Target: the HPr-rel-A system PqqD family protein from Alphaproteobacteria, with sequence MSSQIYRTDFPNQCRTHAIDGMTLIFHRPSGMTHFLDSPVPEMLALLGETPMSAAELSVSLCTRLEMPHDAEALAVVEARLAELIATGLVQAG

Starting nanobody, numbered sequentially along the chain: QVQLQESGGGLVQAGGSLRLSCAASGTILSKNIVGWYRQAPGKEREFVAAITRRGGTLYADSVKGRFTISRDNAKNTVYLQMNSLKPEDTAVYYCAVFIRRYSSMISPGYWGQGTQVTVSS

Structure prediction before any mutation:
Amino acid sequence: MSSQIYRTDFPNQCRTHAIDGMTLIFHRPSGMTHFLDSPVPEMLALLGETPMSAAELSVSLCTRLEMPHDAEALAVVEARLAELIATGLVQAG
Amino acid sequence: QVQLQESGGGLVQAGGSLRLSCAASGTILSKNIVGWYRQAPGKEREFVAAITRRGGTLYADSVKGRFTISRDNAKNTVYLQMNSLKPEDTAVYYCAVFIRRYSSMISPGYWGQGTQVTVSS
Repeated sequence: MSSQIYRTDFPNQCRTHAIDGMTLIFHRPSGMTHFLDSPVPEMLALLGETPMSAAELSVSLCTRLEMPHDAEALAVVEARLAELIATGLVQAG
Repeated sequence: QVQLQESGGGLVQAGGSLRLSCAASGTILSKNIVGWYRQAPGKEREFVAAITRRGGTLYADSVKGRFTISRDNAKNTVYLQMNSLKPEDTAVYYCAVFIRRYSSMISPGYWGQGTQVTVSS
């Protein structure tokens, strides 16, 4: 069974600004703007370096954030990926 | 029903100034992140400026140093002061209120009808 691979056009098609502990992202292809909470900016940065599965992203994210690698972390990453897909910031495939 | 009303647009010479206003009933502007966007004919809508609930401000690079966003909570109004206007600033300007659409994301949820700004050379 193959794992689903996720990808993003971040940062190449995006502009970002940090403010009040959040990251504002402007996504040029959609014209959409979002204020993003952690861990979403970190997830986008990792996916922007290389496409990866949710499991791979969960491991990379937890390492970056110095957090334990467990099923709760994977569930959070999967939930955030679903939201990012709904907005068009991330694509499956 | 949320209604946002922009005003203050018009025709101005290059180098001039305009102040746009965004008004709403209730407290929606004081309780939320509010932004200004603009759309020139044949172009996609682009971000101009935003003000957070704590008063932090953010600007597109093309307008930094020339535009200032502010909020007057007593008047339930958000302003965009536009100085040193250029023909490239010609667009319909929209006020937007950001809402939390997802647990990790706050995005524009309510939009005004827009006000035309035209900068002649």

All structures and binding effects described here are predicted by computation, not measured.

## Design 1

Under I33T, S103P, M105L and P108K, predicted binding is worse. In CDR3, proline cannot keep S103's hydrogen bonds to target R80 and E83, and L105 leaves M105's place against target L36, L84 and T87 for D37, V40 and R80. The binder's T33 still meets target F35, while K108 finds no stable partner. The pose shifts, and no single substitution can be blamed.

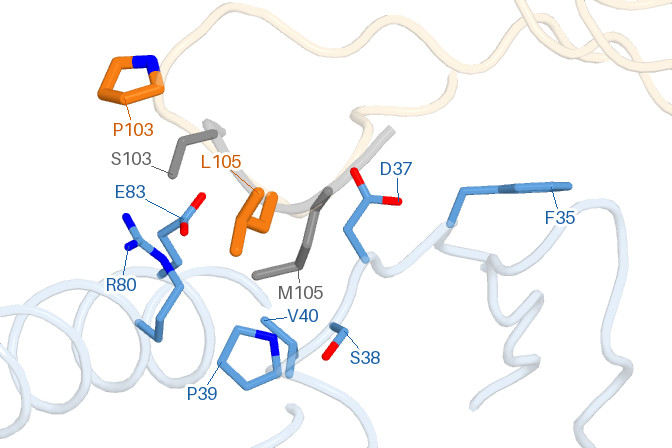
M105L and S103P near target D37, V40, R80 and E83, with old side chains gray, new ones orange and target residues blue. Only one of the repeated predictions is pictured each time, with dashes for its possible hydrogen bonds; the description keeps to bonds found in a majority of the models.

## Design 2

The predicted effect of T52A, L58E, R100K and S103T is weaker binding than the parent's. In CDR2, E58 gains a hydrogen bond to target H17, but A52 lacks the hydroxyl that bonded to target D20. In CDR3, K100 drops the salt bridge to target D37, and T103 bonds to target R80 but no longer E83. These polar losses may outweigh the gain.

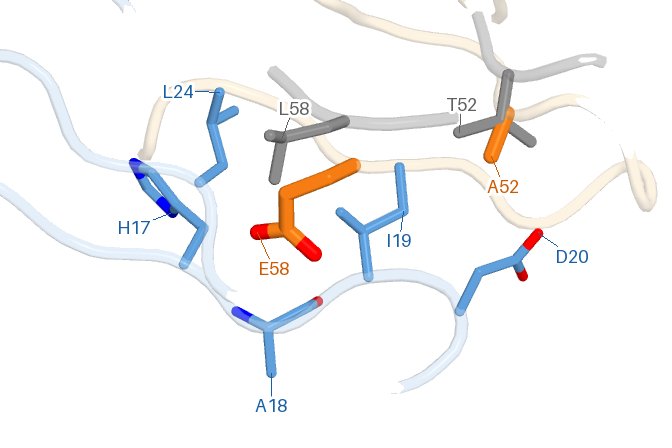
L58E and T52A with target H17, I19, D20 and L24.

## Design 3

For R54H with F98W, the predicted verdict is an equivalent binder. W98 in CDR3 keeps the packing on target T33 and F35 and adds a hydrogen bond to that threonine's backbone. H54 in CDR2 loses touch with target D20. The changes may cancel, or both may matter little. The parent stays.

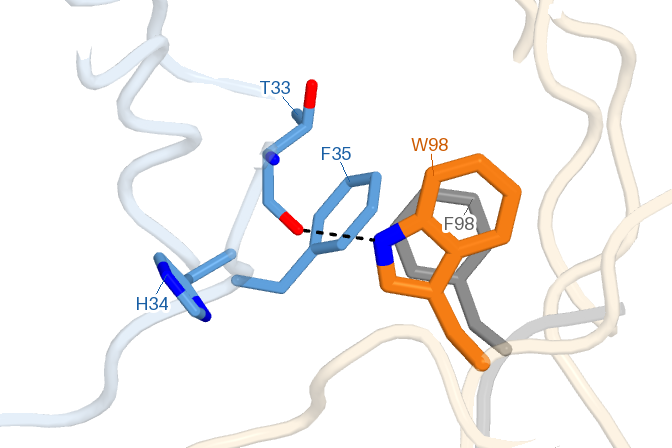
F98W with target T33, H34 and F35.

## Design 4

With A50L, T52R, F98L and Y102L, predicted binding gets far worse. No reliable pose emerges, so the new contacts are unknown. The substitutions enlarge CDR2 side chains near target F35, I19 and D20, and remove CDR3 rings that lay on target T33, F35, E83 and T87. Crowding and lost packing are both plausible.

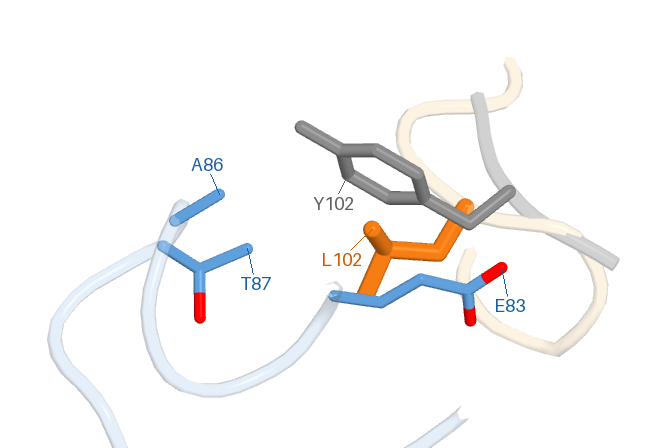
Y102L with target E83, A86 and T87.

## Design 5

Benchmarked against the parent, L58K ranks about equally for predicted binding and is not kept. Lysine lies against H17 and L24 on the target's strands, as leucine did. Its hydrocarbon stem probably supplies similar packing, with no evident benefit from the charge.

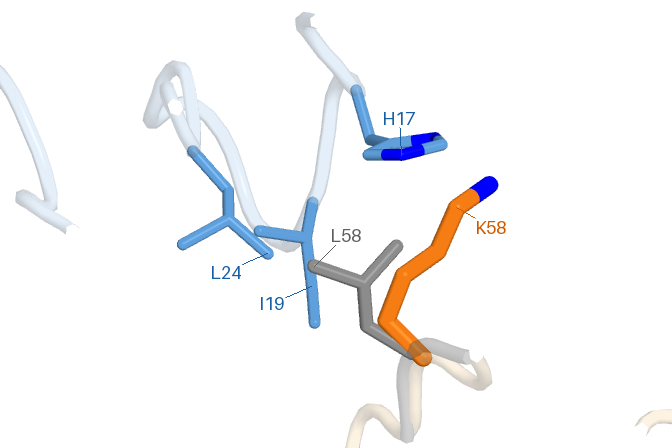
L58K with target H17, I19 and L24.

## Design 6

Under T52K, Y59R, R100H and S107T, predicted binding is far worse. The model settles on no dependable pose. In the parent, T52, R100 and S107 make polar contacts with target D20, D37 and H34 respectively, while Y59 has no steady partner. Disturbing those contacts together may explain the result.

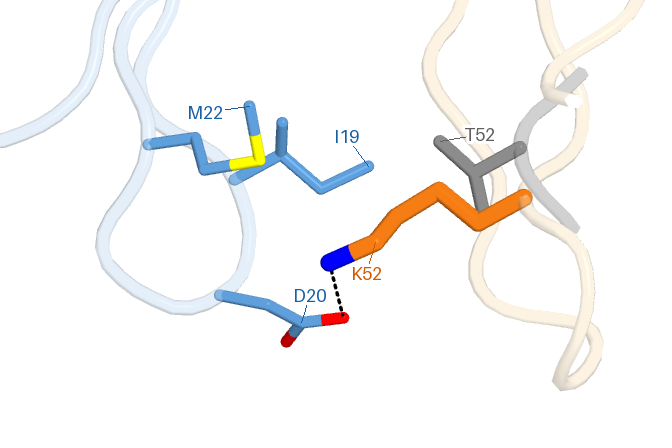
T52K with target I19, D20 and M22.

## Design 7

M105I improves predicted target engagement and becomes the parent. Isoleucine keeps methionine's contacts with target L36, E83, L84 and T87 and adds H34. A compact, branched side chain seems to suit this site between strand and helix. Nearby, binder Y102 gains packing on target A86, although binder S104 loses its hydrogen bond to target E83.

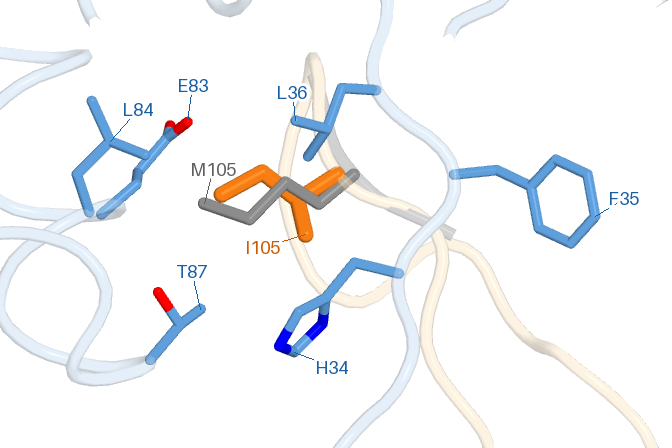
M105I with target H34, L36, E83, L84 and T87.

## Design 8

For Y102W with S107L, the prediction is a severely impaired binder. W102 covers the same target helix residues as tyrosine: E83, A86 and T87. L107 touches target H34 but cannot hydrogen-bond to it as serine did. Framework Y37 and F47 also lose packing on target T33 and L24, suggesting that the added bulk unsettles the wider interface.

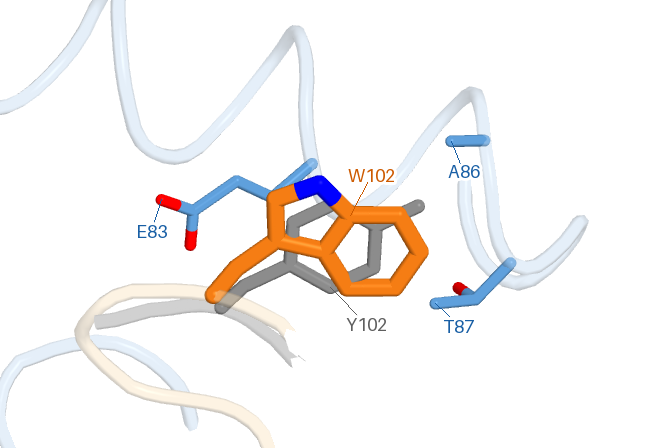
Y102W with target E83, A86 and T87.

## Design 9

When it comes to I105Y with P108I, predicted binding falls sharply. Y105 gains a hydrogen bond to target H34 but gives up isoleucine's packing on target E83 and L84. I108 loses proline's contact with target M32. The ring may fit poorly, or CDR3 may need proline's rigidity; the pair leaves this open.

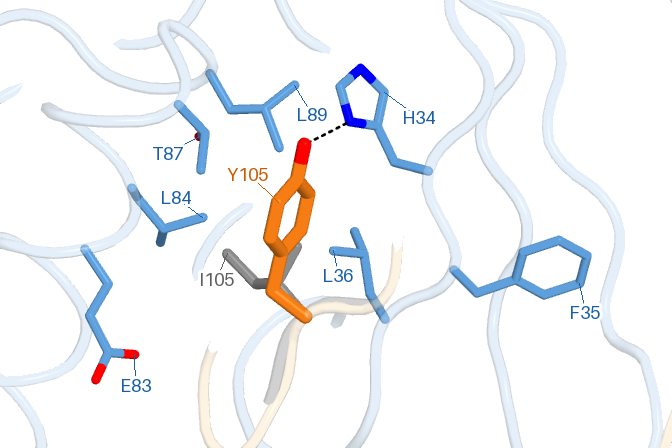
I105Y with target H34, L36, E83, L84 and T87.

## Design 10

Against the parent, S107W ranks far lower for predicted binding. Tryptophan rests on target M32 and H34, but serine's hydrogen bond to H34 is gone, as is the one from framework Y37 to target T33. This CDR3 position appears to need a small polar group more than extra surface.

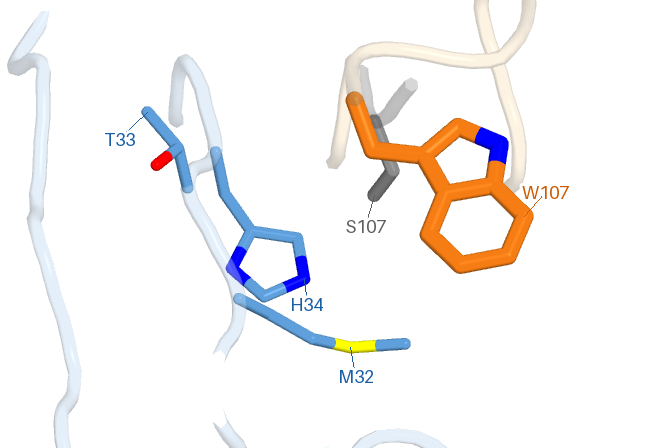
S107W with target M32, T33 and H34.

## Design 11

Under T52H, predicted binding is much worse. Threonine packs on target I19 and hydrogen-bonds to target D20, whereas histidine only leans on D20. Distant packing suffers too, including binder I105 on target L84. A snug site suited to a small hydroxyl would also fit the earlier results with alanine, arginine and lysine.

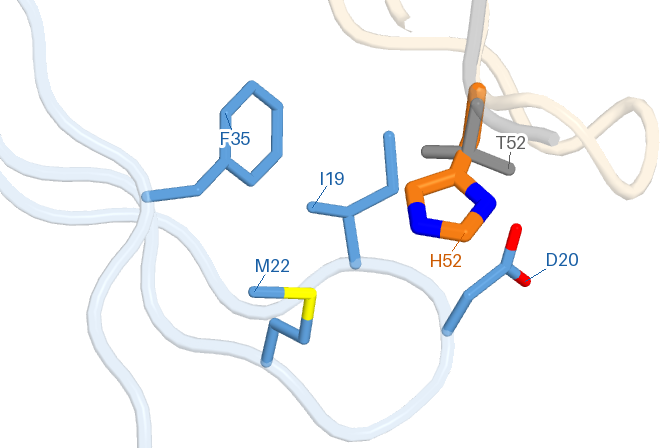
T52H with target I19, D20 and M22.

## Design 12

Together, G56S, S103E, S104G and I106K improve predicted engagement, and all pass into the new parent. S56 adds a CDR2 hydrogen bond to target D20 and packs on target I19. K106 forms a salt bridge with target D37 as binder R100 loses its own. G104 and K106 preserve the backbone hydrogen bonds to target D37 and F35. E103 only packs on target R80, giving up serine's hydrogen bonds. The new polar contacts may drive the gain, but none is tested separately.

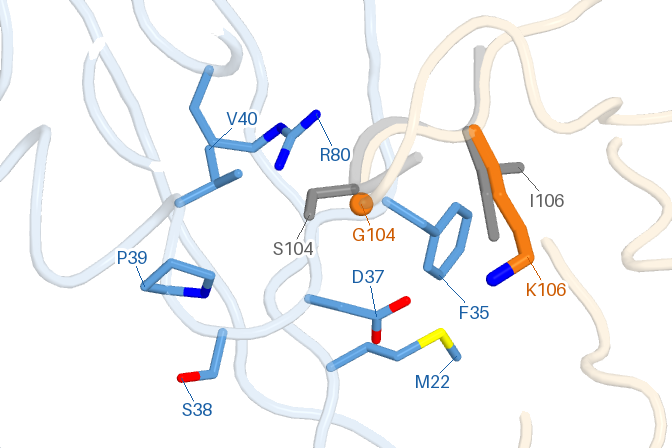
S104G and I106K with target F35, D37, V40 and R80.

## Design 13

For S56P, the predicted verdict is an equivalent binder, so serine stays. Proline packs on target I19 and D20 without serine's hydrogen bond, while binder A50 and I105 gain contact with target F35 and L84 respectively. The bond therefore looks dispensable, perhaps because packing compensates.

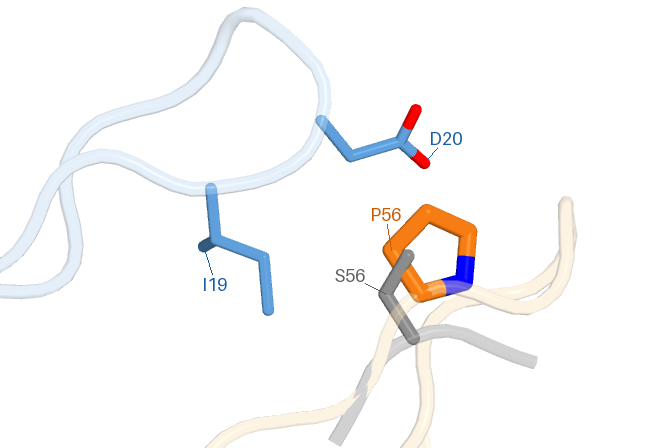
S56P with target I19 and D20.

## Design 14

With S107L alone, predicted binding gets worse. Leucine again trades the hydrogen bond to target H34 for nonpolar contact. Little else changes, which strengthens the inference that serine's hydroxyl matters here.

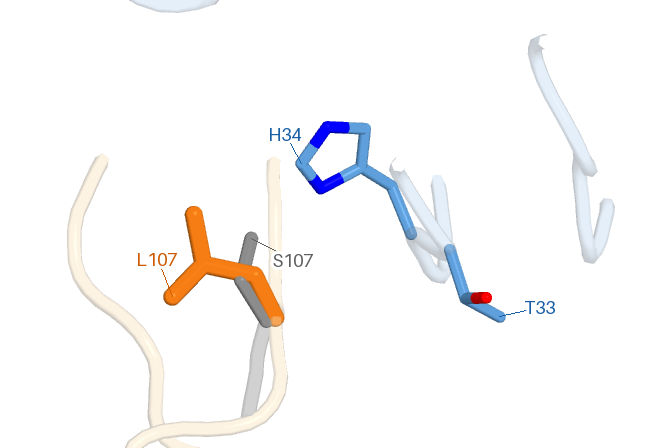
S107L with target T33 and H34.

## Design 15

Compared with the parent, T57K with Y102L ranks far lower for predicted binding. T57 in CDR2 only grazes target I19, and lysine finds no lasting contact. L102 keeps target E83 but loses T87, and binder I105 slips off target H34. Tyrosine's broad ring may help seat CDR3 on the helix, though K57 could share the blame.

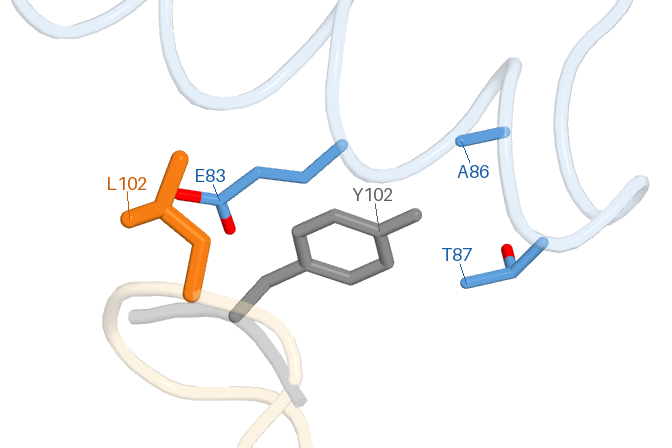
Y102L with target E83, A86 and T87.

## Design 16

Under I33M and S56K, predicted binding is far worse. M33 in CDR1 retains target M22 and F35. K56 packs on target I19 and D20 without a salt bridge, and binder K106 loses its bridge to target D37. Serine's hydrogen bond also goes, but proline tolerated that loss, so the contacts do not fully explain the drop.

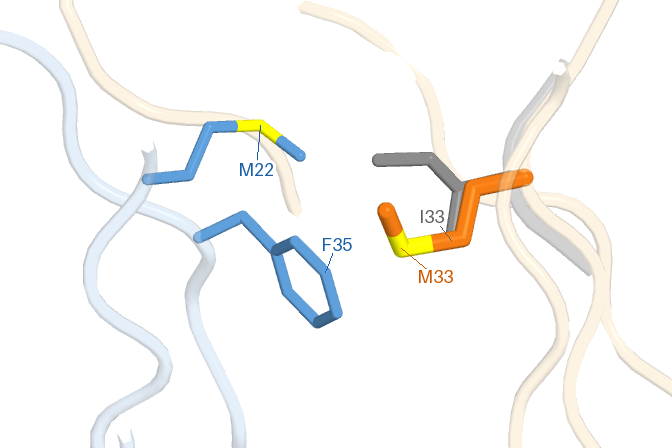
I33M with target M22 and F35.

## Design 17

The predicted effect of L58V with R101Q is improved engagement, and both are kept. V58 retains target H17 and L24 and adds I19, suggesting that its short, branched shape sits well on the strands. R101 in CDR3 had no steady contact, and glutamine just brushes target H34 and T87. Either substitution could account for the gain.

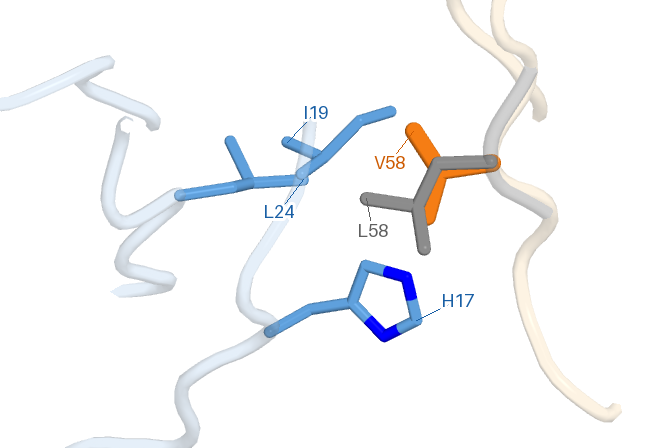
L58V with target H17, I19 and L24.

## What the predictions favor

Design 17 is the best overall, with a confidently modelled interface and far better predicted binding than the start. It carries G56S, L58V, R101Q, S103E, S104G, M105I and I106K.

Final sequence: QVQLQESGGGLVQAGGSLRLSCAASGTILSKNIVGWYRQAPGKEREFVAAITRRGSTVYADSVKGRFTISRDNAKNTVYLQMNSLKPEDTAVYYCAVFIRQYEGIKSPGYWGQGTQVTVSS

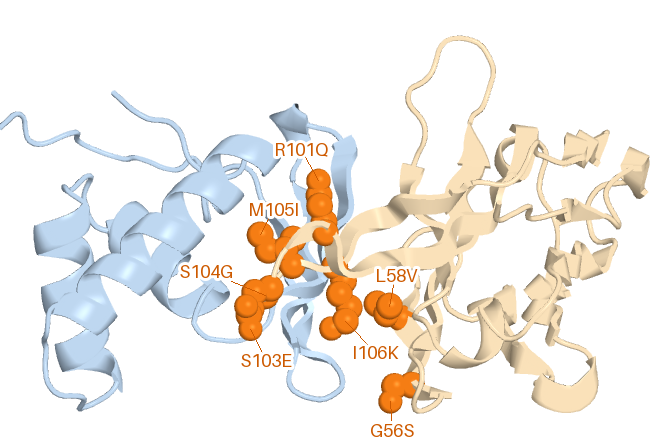
The final complex, with the target pale blue, the binder pale orange and side chains that differ from the start as orange spheres.

The predictions favor a CDR3 whose backbone at 104 and 106 pairs with target D37 and F35. Isoleucine at binder 105, the only improvement isolated by a single substitution, packs among target H34, L36 and L84. Binder Y102 covers the helix at target E83, A86 and T87, and lysine at 106 complements target D37.

Small hydroxyl side chains are favored at binder 52, threonine facing target D20, and at 107, serine facing target H34. Binder I33, Y37, F47 and F98 cover the target's strands, including M22, L24, F26, T33 and F35. Positions 56 and 58 allow more latitude: serine or proline serves at 56, and valine, leucine or lysine at 58, with valine in the best design.

The clearest thing to avoid is bulk at binder 52 or 107. Replacing Y102, or putting leucine or tyrosine at 105 or lysine at 56, also accompanies weaker predicted binding, though only in combination with other substitutions.